# Design review: an antibody Fv against a putative Bifidobacterium subtile transcription regulator

The starting design was an antibody Fv seated on a mostly helical surface of a putative transcription regulator from Bifidobacterium subtile. All structures and binding outcomes here were computed, not measured.

Target sequence: MHAARMSVRHGEYCPLDCTLGILSGKWKSIIVCRLMHEPLHFGEIHRSIPSCPKRTLAMQLAELEEDGIVARQVEHEGAVIRTRHSLTESGASLATIVRQMDEWGMEYLSRLSTLPDKTVQAA

Starting design: VH: QVQLKESGPGLVAPSQSLSITCTVSGFDLSESLINWIRQPPGKGLEWLGMIFSGKIKNYNSALKSRLSITKDNSKSQVFLKMNSLQTDDTARYYCARGYTLFIPPEDSYYWGQGTLVTVSA VL: DIQMTQTTSSLSASLGDRVTISCRASHDIDNNLNWYQQKPDGTLKLLIYYADTLKSGVPSRFSGSGSGTDYSLTISNLEQEDVATYFCQQDYLLRWTFGGGTKLEIK

Computed backbone of the complex, before any changes:
């Protein structure tokens, strides 16, 4: 876990900052959700999040691995090396929380009667 | 293998109600967003609405007063009901899985074959 | 609601040609744009999702491009099996909206 995610703010310290820090980054919540059902190779994850550049995806997967959310397995098939990514037990429990946050967002969006001039983010 | 299949009445008289069932297989309906779409003969596609859960639904605003969408996760079925049918409700009716964060986009957007509903006296 | 416009309702081209079908959204949809092929029997097949990502199993002669409000589908090296109607569809706010469709015919 990165120590900077646990920094004190205004003399307060809360575990919520840890959670938000783990999910920090544009893509981490999406990555966690895409791994909920089955482990995926790097290329499969990238195809599932095509707006995420490959270098950024690799970096955010590495951070999720460092935080104990994603496990990485190196697979050898002859000379070909592939990485397979899966949620750890902690990652799976976090994914349940992310699902609830996304459902809250979906319910919030379903109550809107009009589109604003700027589009509302959808899950 | 992901599949969606619509089952409907075929022929319905005007002023009656339409009921169509979408039966799904190869995926968990409880984690899925299902859309309903229709296409009148020779015309374009019109979105009718969607359901994710009892609290998460949307309807086409022009048709909202006549539409009801429900689902039964234990039966892997989604139901479309439309009241007060008229002849211009004649269309092929489709169900389709939509995108969520829970399902990769590669595996989203699967459509059923559609079922033709004819509204005629 | 977000309106989707396909200005060209029908298009006629020769085998081997390259065609481009345009689609415009009334609002920025942040690349949440799909392209579908509808065969004459009424079946719908996803070709492209997220504006430019080719669905597995779709021939590489299909490609998508665009961003913001302006999107296009390009079909290179047209084949007879490409005779179909093509729809763009936005999926950005839990509501789907379709373009009017473009019917492609081979001369």
């Amino acid at each position: 876990m990165h120590a900077a995610r646990m920094s004190v703010r205004h003399g307060e310290y809360c575990p919520l900052d840890c959670t938000l820090g783990i999910l920090s980054g544009k893509w981490k919540s999406i990555i966690v959700c895409r791994l909920m059902h089955e482990p995926l190779h790097f290329g499969e994850i990238h195809r599932s999040i095509p707006s995420c550049p490959k270098r950024t995806l690799a970096m955010q997967l590495a951070e999720l691995e460092e935080d104990g959310i994603v496990a990485r397995q190196v697979e050898h098939e002859g000379a070909v090396i592939r990485t397979r990514h899966s949620l750890t037990e902690s990652g799976a429990s976090l994914a349940t929380i992310v699902r609830q946050m996304d459902e809250w967002g979906m319910e919030y969006l379903s109550r809107l009667s009009t589109l604003p001039d700027k589009t509302v983010q959808a899950a | 293998q992901v599949q969606l299949k619509e089952s409907g009445p075929g022929l319905v008289a005007p002023s009656q109600s339409l009921s169509i069932t979408c039966t799904v297989s190869g995926f968990d309906l409880s984690e899925s967003l299902i859309n309903w779409i229709r296409q009148p003969p020779g015309k374009g596609l019109e979105w009718l609405g969607m359901i994710f859960s009892g609290k998460i639904k949307n309807y086409n605003s022009a048709l909202k007063s006549r539409l009801s969408i429900t689902k039964d996760n234990s039966k892997s079925q989604v139901f479309l009901k439309m009241n007060s049918l008229q002849t211009d409700d004649t269309a092929r009716y489709y169900c389709a899985r939509g995108y969520t964060l829970f399902i990769p986009p590669e595996d989203s957007y699967y459509w059923g074959q559609g079922t033709l509903v004819t509204v005629s006296a | 609601d977000i309106q989707m416009t396909q200005t060209t309702s029908s298009l006629s081209a020769s085998l081997g040609d390259r065609v481009t079908i345009s689609c415009r959204a009334s609002h920025d949809i942040d690349n949440n744009l799909n392209w579908y092929q509808q065969k004459p029997d009424g079946t719908l097949k996803l070709l492209i999702y997220y504006a430019d990502t080719l669905k597995s199993g779709v021939p590489s002669r299909f490609s998508g491009s665009g961003s913001g409000t302006d999107y296009s589908l390009t079909i290179s090296n047209l084949e007879q099996e490409d005779v179909a109607t093509y729809f763009c569809q936005q999926d950005y706010l839990l509501r789907w909206t379709f373009g009017g469709g473009t019917k492609l015919e081979i001369k």

Numbering is sequential along each chain. Binder residues are labelled VH or VL, and unlabelled residues belong to the target.

In CDR-H3, VH Leu101 lay against Ile30, Cys33 and Asp102, VH Phe102 met Arg99, and VH Tyr99 hydrogen-bonded to Arg34. VH Glu31 formed a salt bridge with Arg99 and a hydrogen bond with His37. CDR-H2 covered Glu103, Met106 and Glu107, while CDR-L2 rested on the loop at Pro50 and Ser51.

## 1. VH K57W and VH L101H

With both edits in place, predicted binding rose. VH His101 kept leucine's contacts with Cys33 and Asp102, left Ile30 and added a backbone hydrogen bond to Arg34. A polar ring may have suited this partly charged site. VH Trp57, like the lysine, only grazed Ser110. The pair became the current lead.

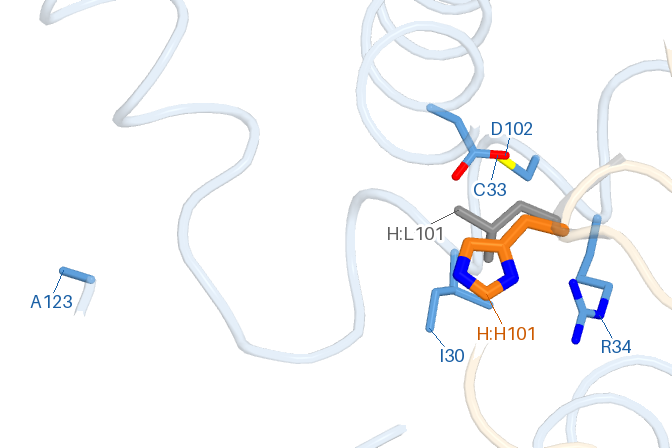
VH L101H, with the old side chain gray, the new one orange, and target Ile30, Cys33, Arg34 and Asp102 blue. These views use one predicted model apiece and draw its polar contacts as dashes; some don't hold up in repeat predictions, and the text doesn't count them.

## 2. VH T100Y and VH F102L

The model suggested that these edits left affinity far lower. VH Phe102 had lain against Arg99, Asp102 and Met106, while VH Thr100 had skimmed Arg34 and Met106. The candidate could not be placed reliably, so crowding by tyrosine was only a possible explanation.

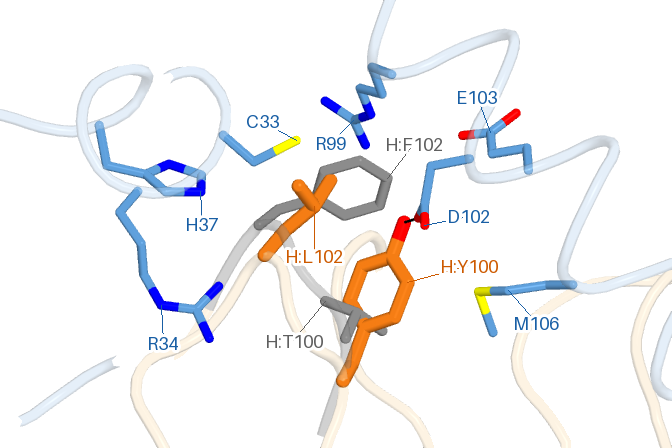
VH T100Y and F102L near target Arg34, Arg99, Asp102 and Met106.

## 3. VL Y92H and VL L94R

Next came this CDR-L3 pair, which hurt predicted binding. VL Arg94 met Met106 as leucine had, and VL position 92 remained without a stable contact. A charge beside methionine may have been unfavorable, though the contacts showed no clear cause.

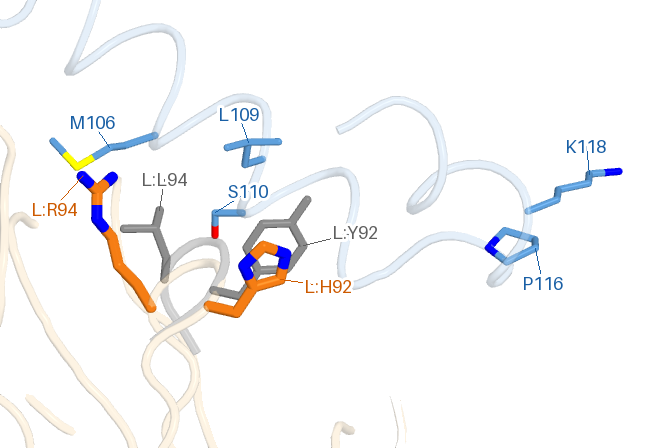
VL Y92H and L94R near target Met106, Leu109 and Ser110.

## 4. VH F102G and VL D30N

These edits were flagged for a predicted affinity loss. Glycine gave up the ring's packing against Arg99, Asp102 and Met106. The binder shifted and lost hydrogen bonds to His37 and Arg34, suggesting that the ring had steadied the loop. VL position 30 made no lasting contact in either form.

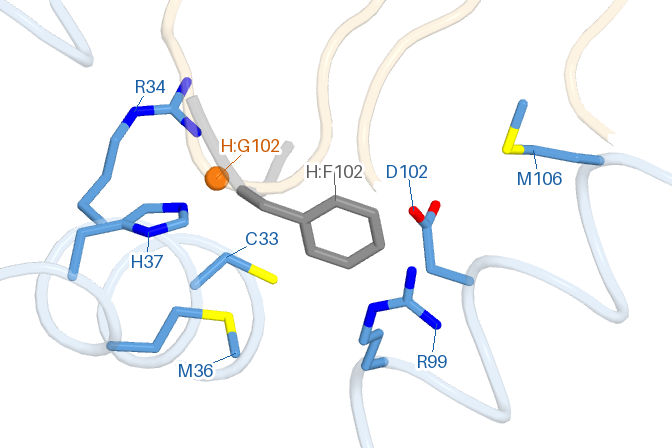
VH F102G near target His37, Arg99, Asp102 and Met106.

## 5. VH E31L and VH I56V

After these edits, the binder showed lower computed affinity than the current lead. VH Leu31 could form neither the Arg99 salt bridge nor the His37 hydrogen bond. The shorter VH Val56 kept Met106 and Glu107 but no longer reached Glu103. Either loss could have been responsible.

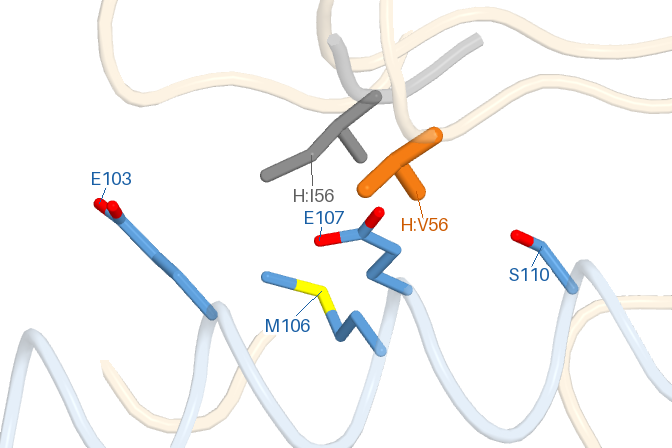
VH I56V near target Glu103, Met106 and Glu107.

## 6. VH I56E and VL Y50E

With both glutamates in place, predicted binding fell sharply, and no dependable pose emerged. VH Ile56 had sat against Glu103 and Glu107, which would probably repel another acid. The VL edit also removed the ring covering Pro50 and Ser51.

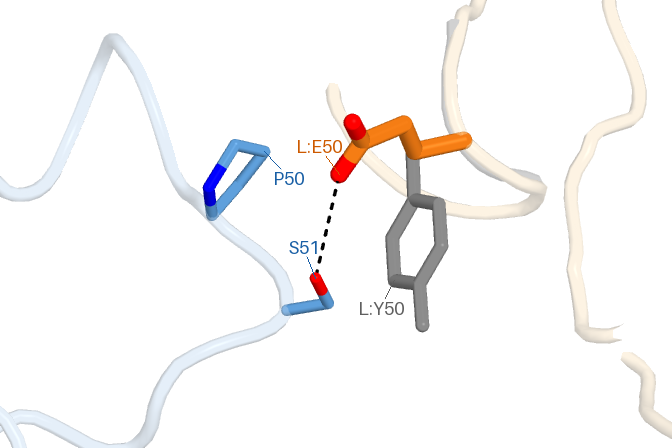
VL Y50E near target Pro50 and Ser51.

## 7. VL S56R and VL Y92N

The model suggested that this pair left affinity higher. VL Arg56 replaced serine's hydrogen bond to Arg47 with packing, despite their like charges. VL Asn92, like the tyrosine, had no steady partner.

The binder shifted, bringing VH His101 onto Ile30 and VL Tyr49 onto Pro50, and moving VL Leu94 from Met106 to Leu109. This new seating may have outweighed the repulsion and the loss of VH Glu31's bond to His37. Both edits joined the current lead.

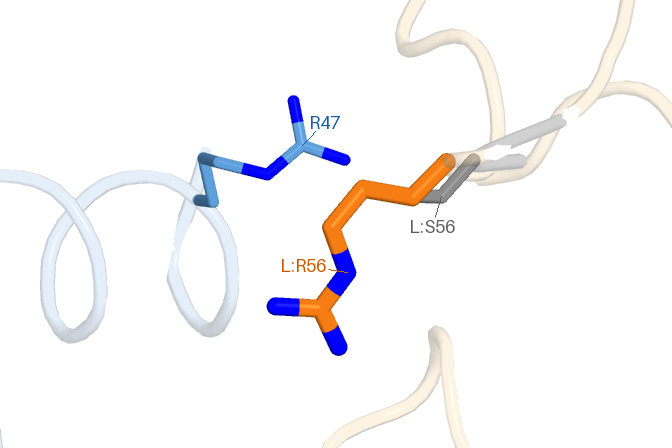
VL S56R near target Arg47.

## 8. VL R56D and VL N92G

Turning to these edits, the pair hurt predicted binding. VL Asp56 offered Arg47 an opposite charge but scarcely reached it, so side-chain length may have mattered more than charge. VL Gly92 only brushed Val120, where asparagine had made no stable contact.

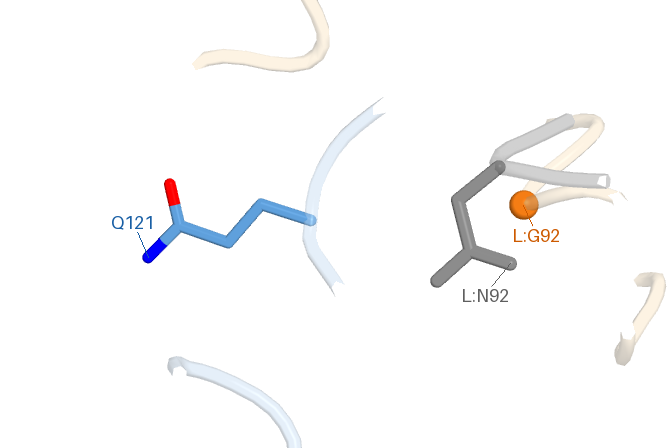
VL N92G near target Gln121.

## 9. VL T53N and VL R95M

The flag on this pair was a drop in modelled affinity. VL Asn53 settled against Pro50, which threonine had only grazed, and VL position 95 stayed without a steady contact. The pose moved, but the contacts did not explain the loss.

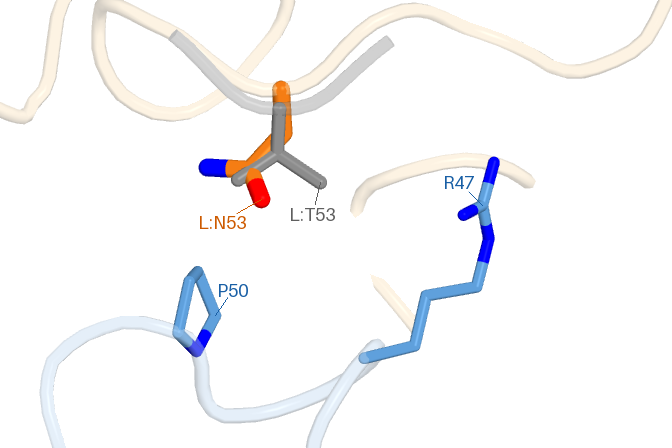
VL T53N near target Arg47 and Pro50.

## 10. VH P104L and VL L93I

After these edits, the binder gained predicted affinity over the current lead. VH Pro104 had rested on Ser48, whereas leucine reached Arg34 and Leu40, plausibly burying more nonpolar surface. VL Ile93 eased away from Met106 as VL Leu94 returned to it. VH Glu31 recovered its His37 bond, although VH Phe102 lost Cys33 and Asp102. Both edits were carried forward.

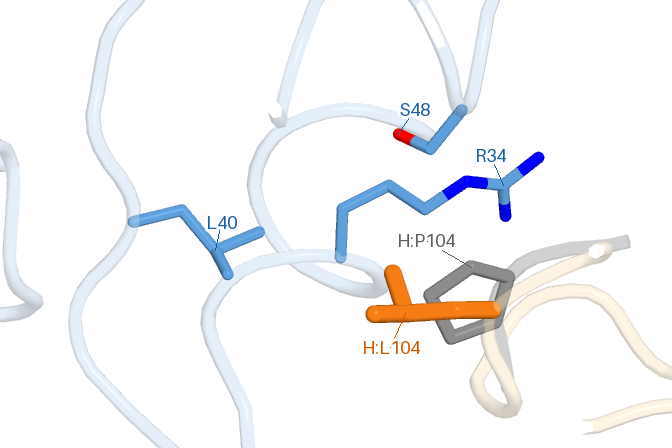
VH P104L near target Arg34, Leu40 and Ser48.

## 11. VH I56V and VH L104P

With these edits in place, computed binding fell. VH Val56 again lost Glu103, and VH Pro104 withdrew from Arg34 and Leu40 to Ser48. Shorter reach at either site could have accounted for the decline.

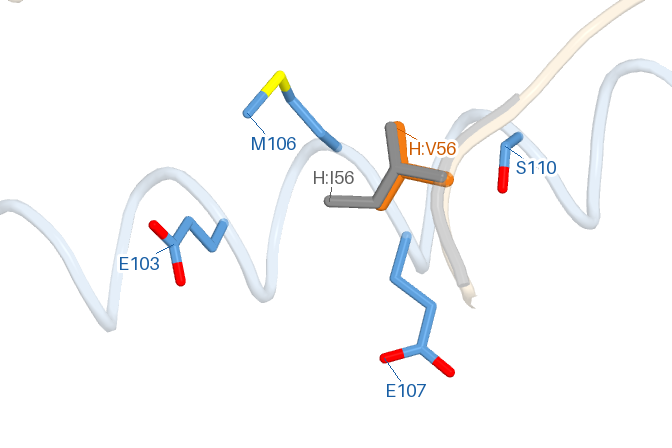
VH I56V near target Glu103, Met106 and Glu107.

## 12. VH F52W and VH I56Y

The model put affinity far below the current lead's after these edits. VH Trp52 preserved the contacts with Glu103 and Met106, but VH Tyr56 lost all of isoleucine's packing and merely skimmed Ser110. VH Lys55 also left Glu107. The larger rings may not have fitted together against this helix.

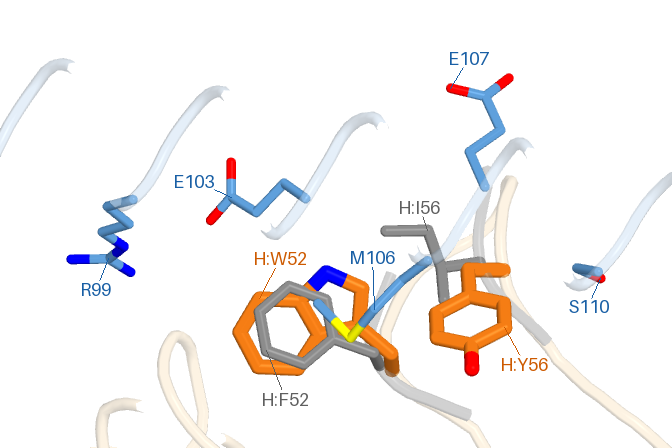
VH F52W and I56Y near target Glu103, Met106, Glu107 and Ser110.

## 13. VH T100L and VH F102L

As for these leucines, they weakened predicted binding. VH Leu100 pressed against Met106, which threonine had only brushed, and VH Leu102 added Cys33 while keeping Met36 and Arg99. The lost bond between VH Glu31 and His37, or the missing aromatic ring, may have outweighed the extra packing.

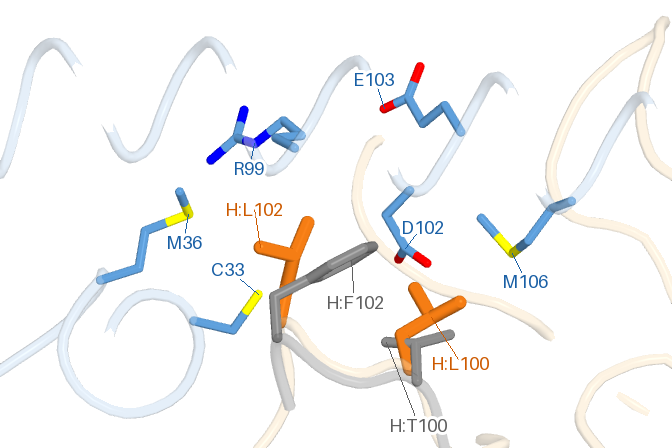
VH T100L and F102L near target Cys33, Met36, Arg99 and Met106.

## 14. VL Y49Q and VL Y50F

This pair drew a flag for lower predicted affinity. VL Gln49 lost tyrosine's hydrogen bond to the Arg47 backbone, and VL Phe50 kept Pro50 but not Ser51. The binder shifted and VH Leu104 left Arg34, suggesting that the tyrosines had helped set its position.

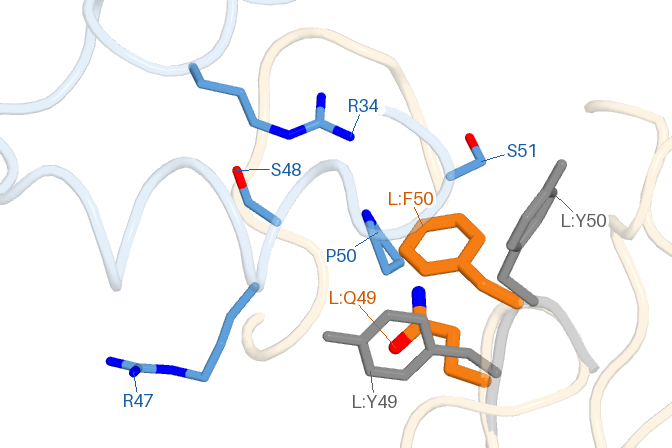
VL Y49Q and Y50F near target Arg47, Pro50 and Ser51.

## 15. VH H101L and VH L104P

After both reversions, the binder showed a large loss in computed affinity. VH Leu101 kept histidine's contacts and added Asp102, while VH Pro104 traded Leu40 for Ser48. VH Glu31 lost His37. The steeper fall than in candidate 11 hinted that histidine mattered, though its contacts did not show why.

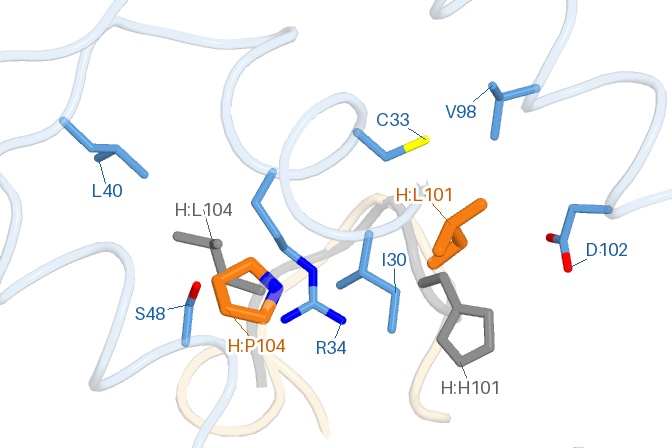
VH H101L and L104P near target Ile30, Cys33, Arg34, Leu40 and Ser48.

## 16. VH P105W and VL Y50I

With this pair in place, predicted binding fell. VH Trp105 kept proline's contact with Ser48 and added a hydrogen bond to its backbone. However, VL Ile50 lost Ser51, VL Tyr49 lost its Arg47 bond, and VH Tyr99 stopped packing against Arg34. Those losses may have exceeded the gain.

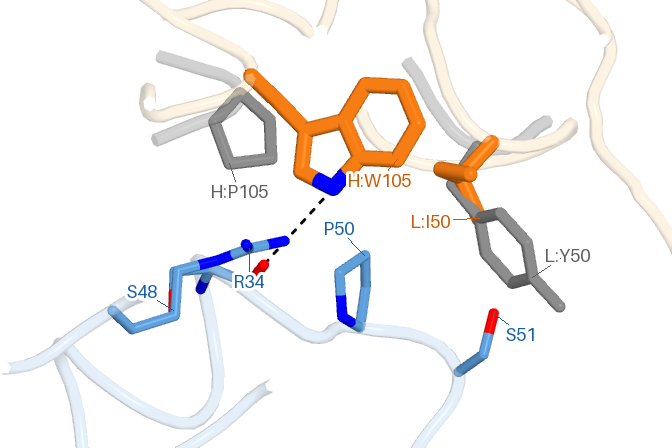
VH P105W and VL Y50I near target Arg34, Ser48, Pro50 and Ser51.

## The final design

Candidate 10 was the best overall, with far better predicted binding than the start and a confidently modelled interface. It carried VH K57W, L101H and P104L, together with VL S56R, Y92N and L93I.

Final sequence: VH: QVQLKESGPGLVAPSQSLSITCTVSGFDLSESLINWIRQPPGKGLEWLGMIFSGKIWNYNSALKSRLSITKDNSKSQVFLKMNSLQTDDTARYYCARGYTHFILPEDSYYWGQGTLVTVSA VL: DIQMTQTTSSLSASLGDRVTISCRASHDIDNNLNWYQQKPDGTLKLLIYYADTLKRGVPSRFSGSGSGTDYSLTISNLEQEDVATYFCQQDNILRWTFGGGTKLEIK

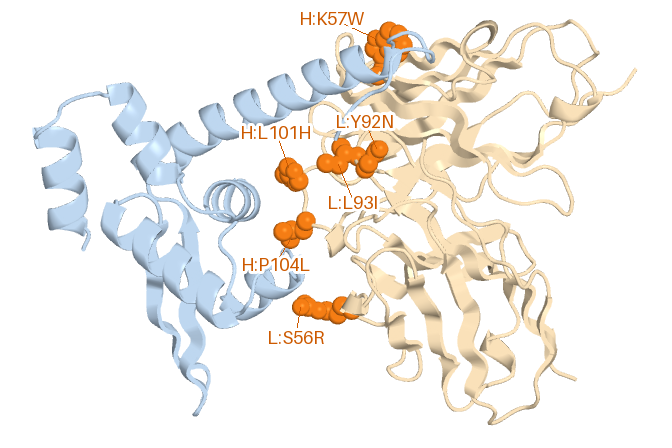
The final complex, with the target pale blue, the binder pale orange and side chains changed from the start as orange spheres.

## What this target wants from a binder

Because edits came in pairs, preferences at single positions remained inferences. In CDR-H3, the predictions favored histidine at VH 101 against Ile30 and Cys33, an aromatic ring at VH 102 against Met36 and Arg99, and leucine at VH 104 reaching Leu40. Nearby, they favored an acid at VH 31 for Arg99, and nonpolar VH Phe52, VH Ile56 and VL Leu94 around Met106. From Arg47 to Ser51, they preferred tyrosines at VL 49 and 50, and arginine over aspartate at VL 56.

The predictions argued against shrinking VH Phe102, restoring VH Pro104, replacing the VL tyrosines at 49 and 50, charging VL 94, or making VH 56 shorter, acidic or aromatic. Neither an opposite charge nor an added contact was enough to ensure better predicted binding.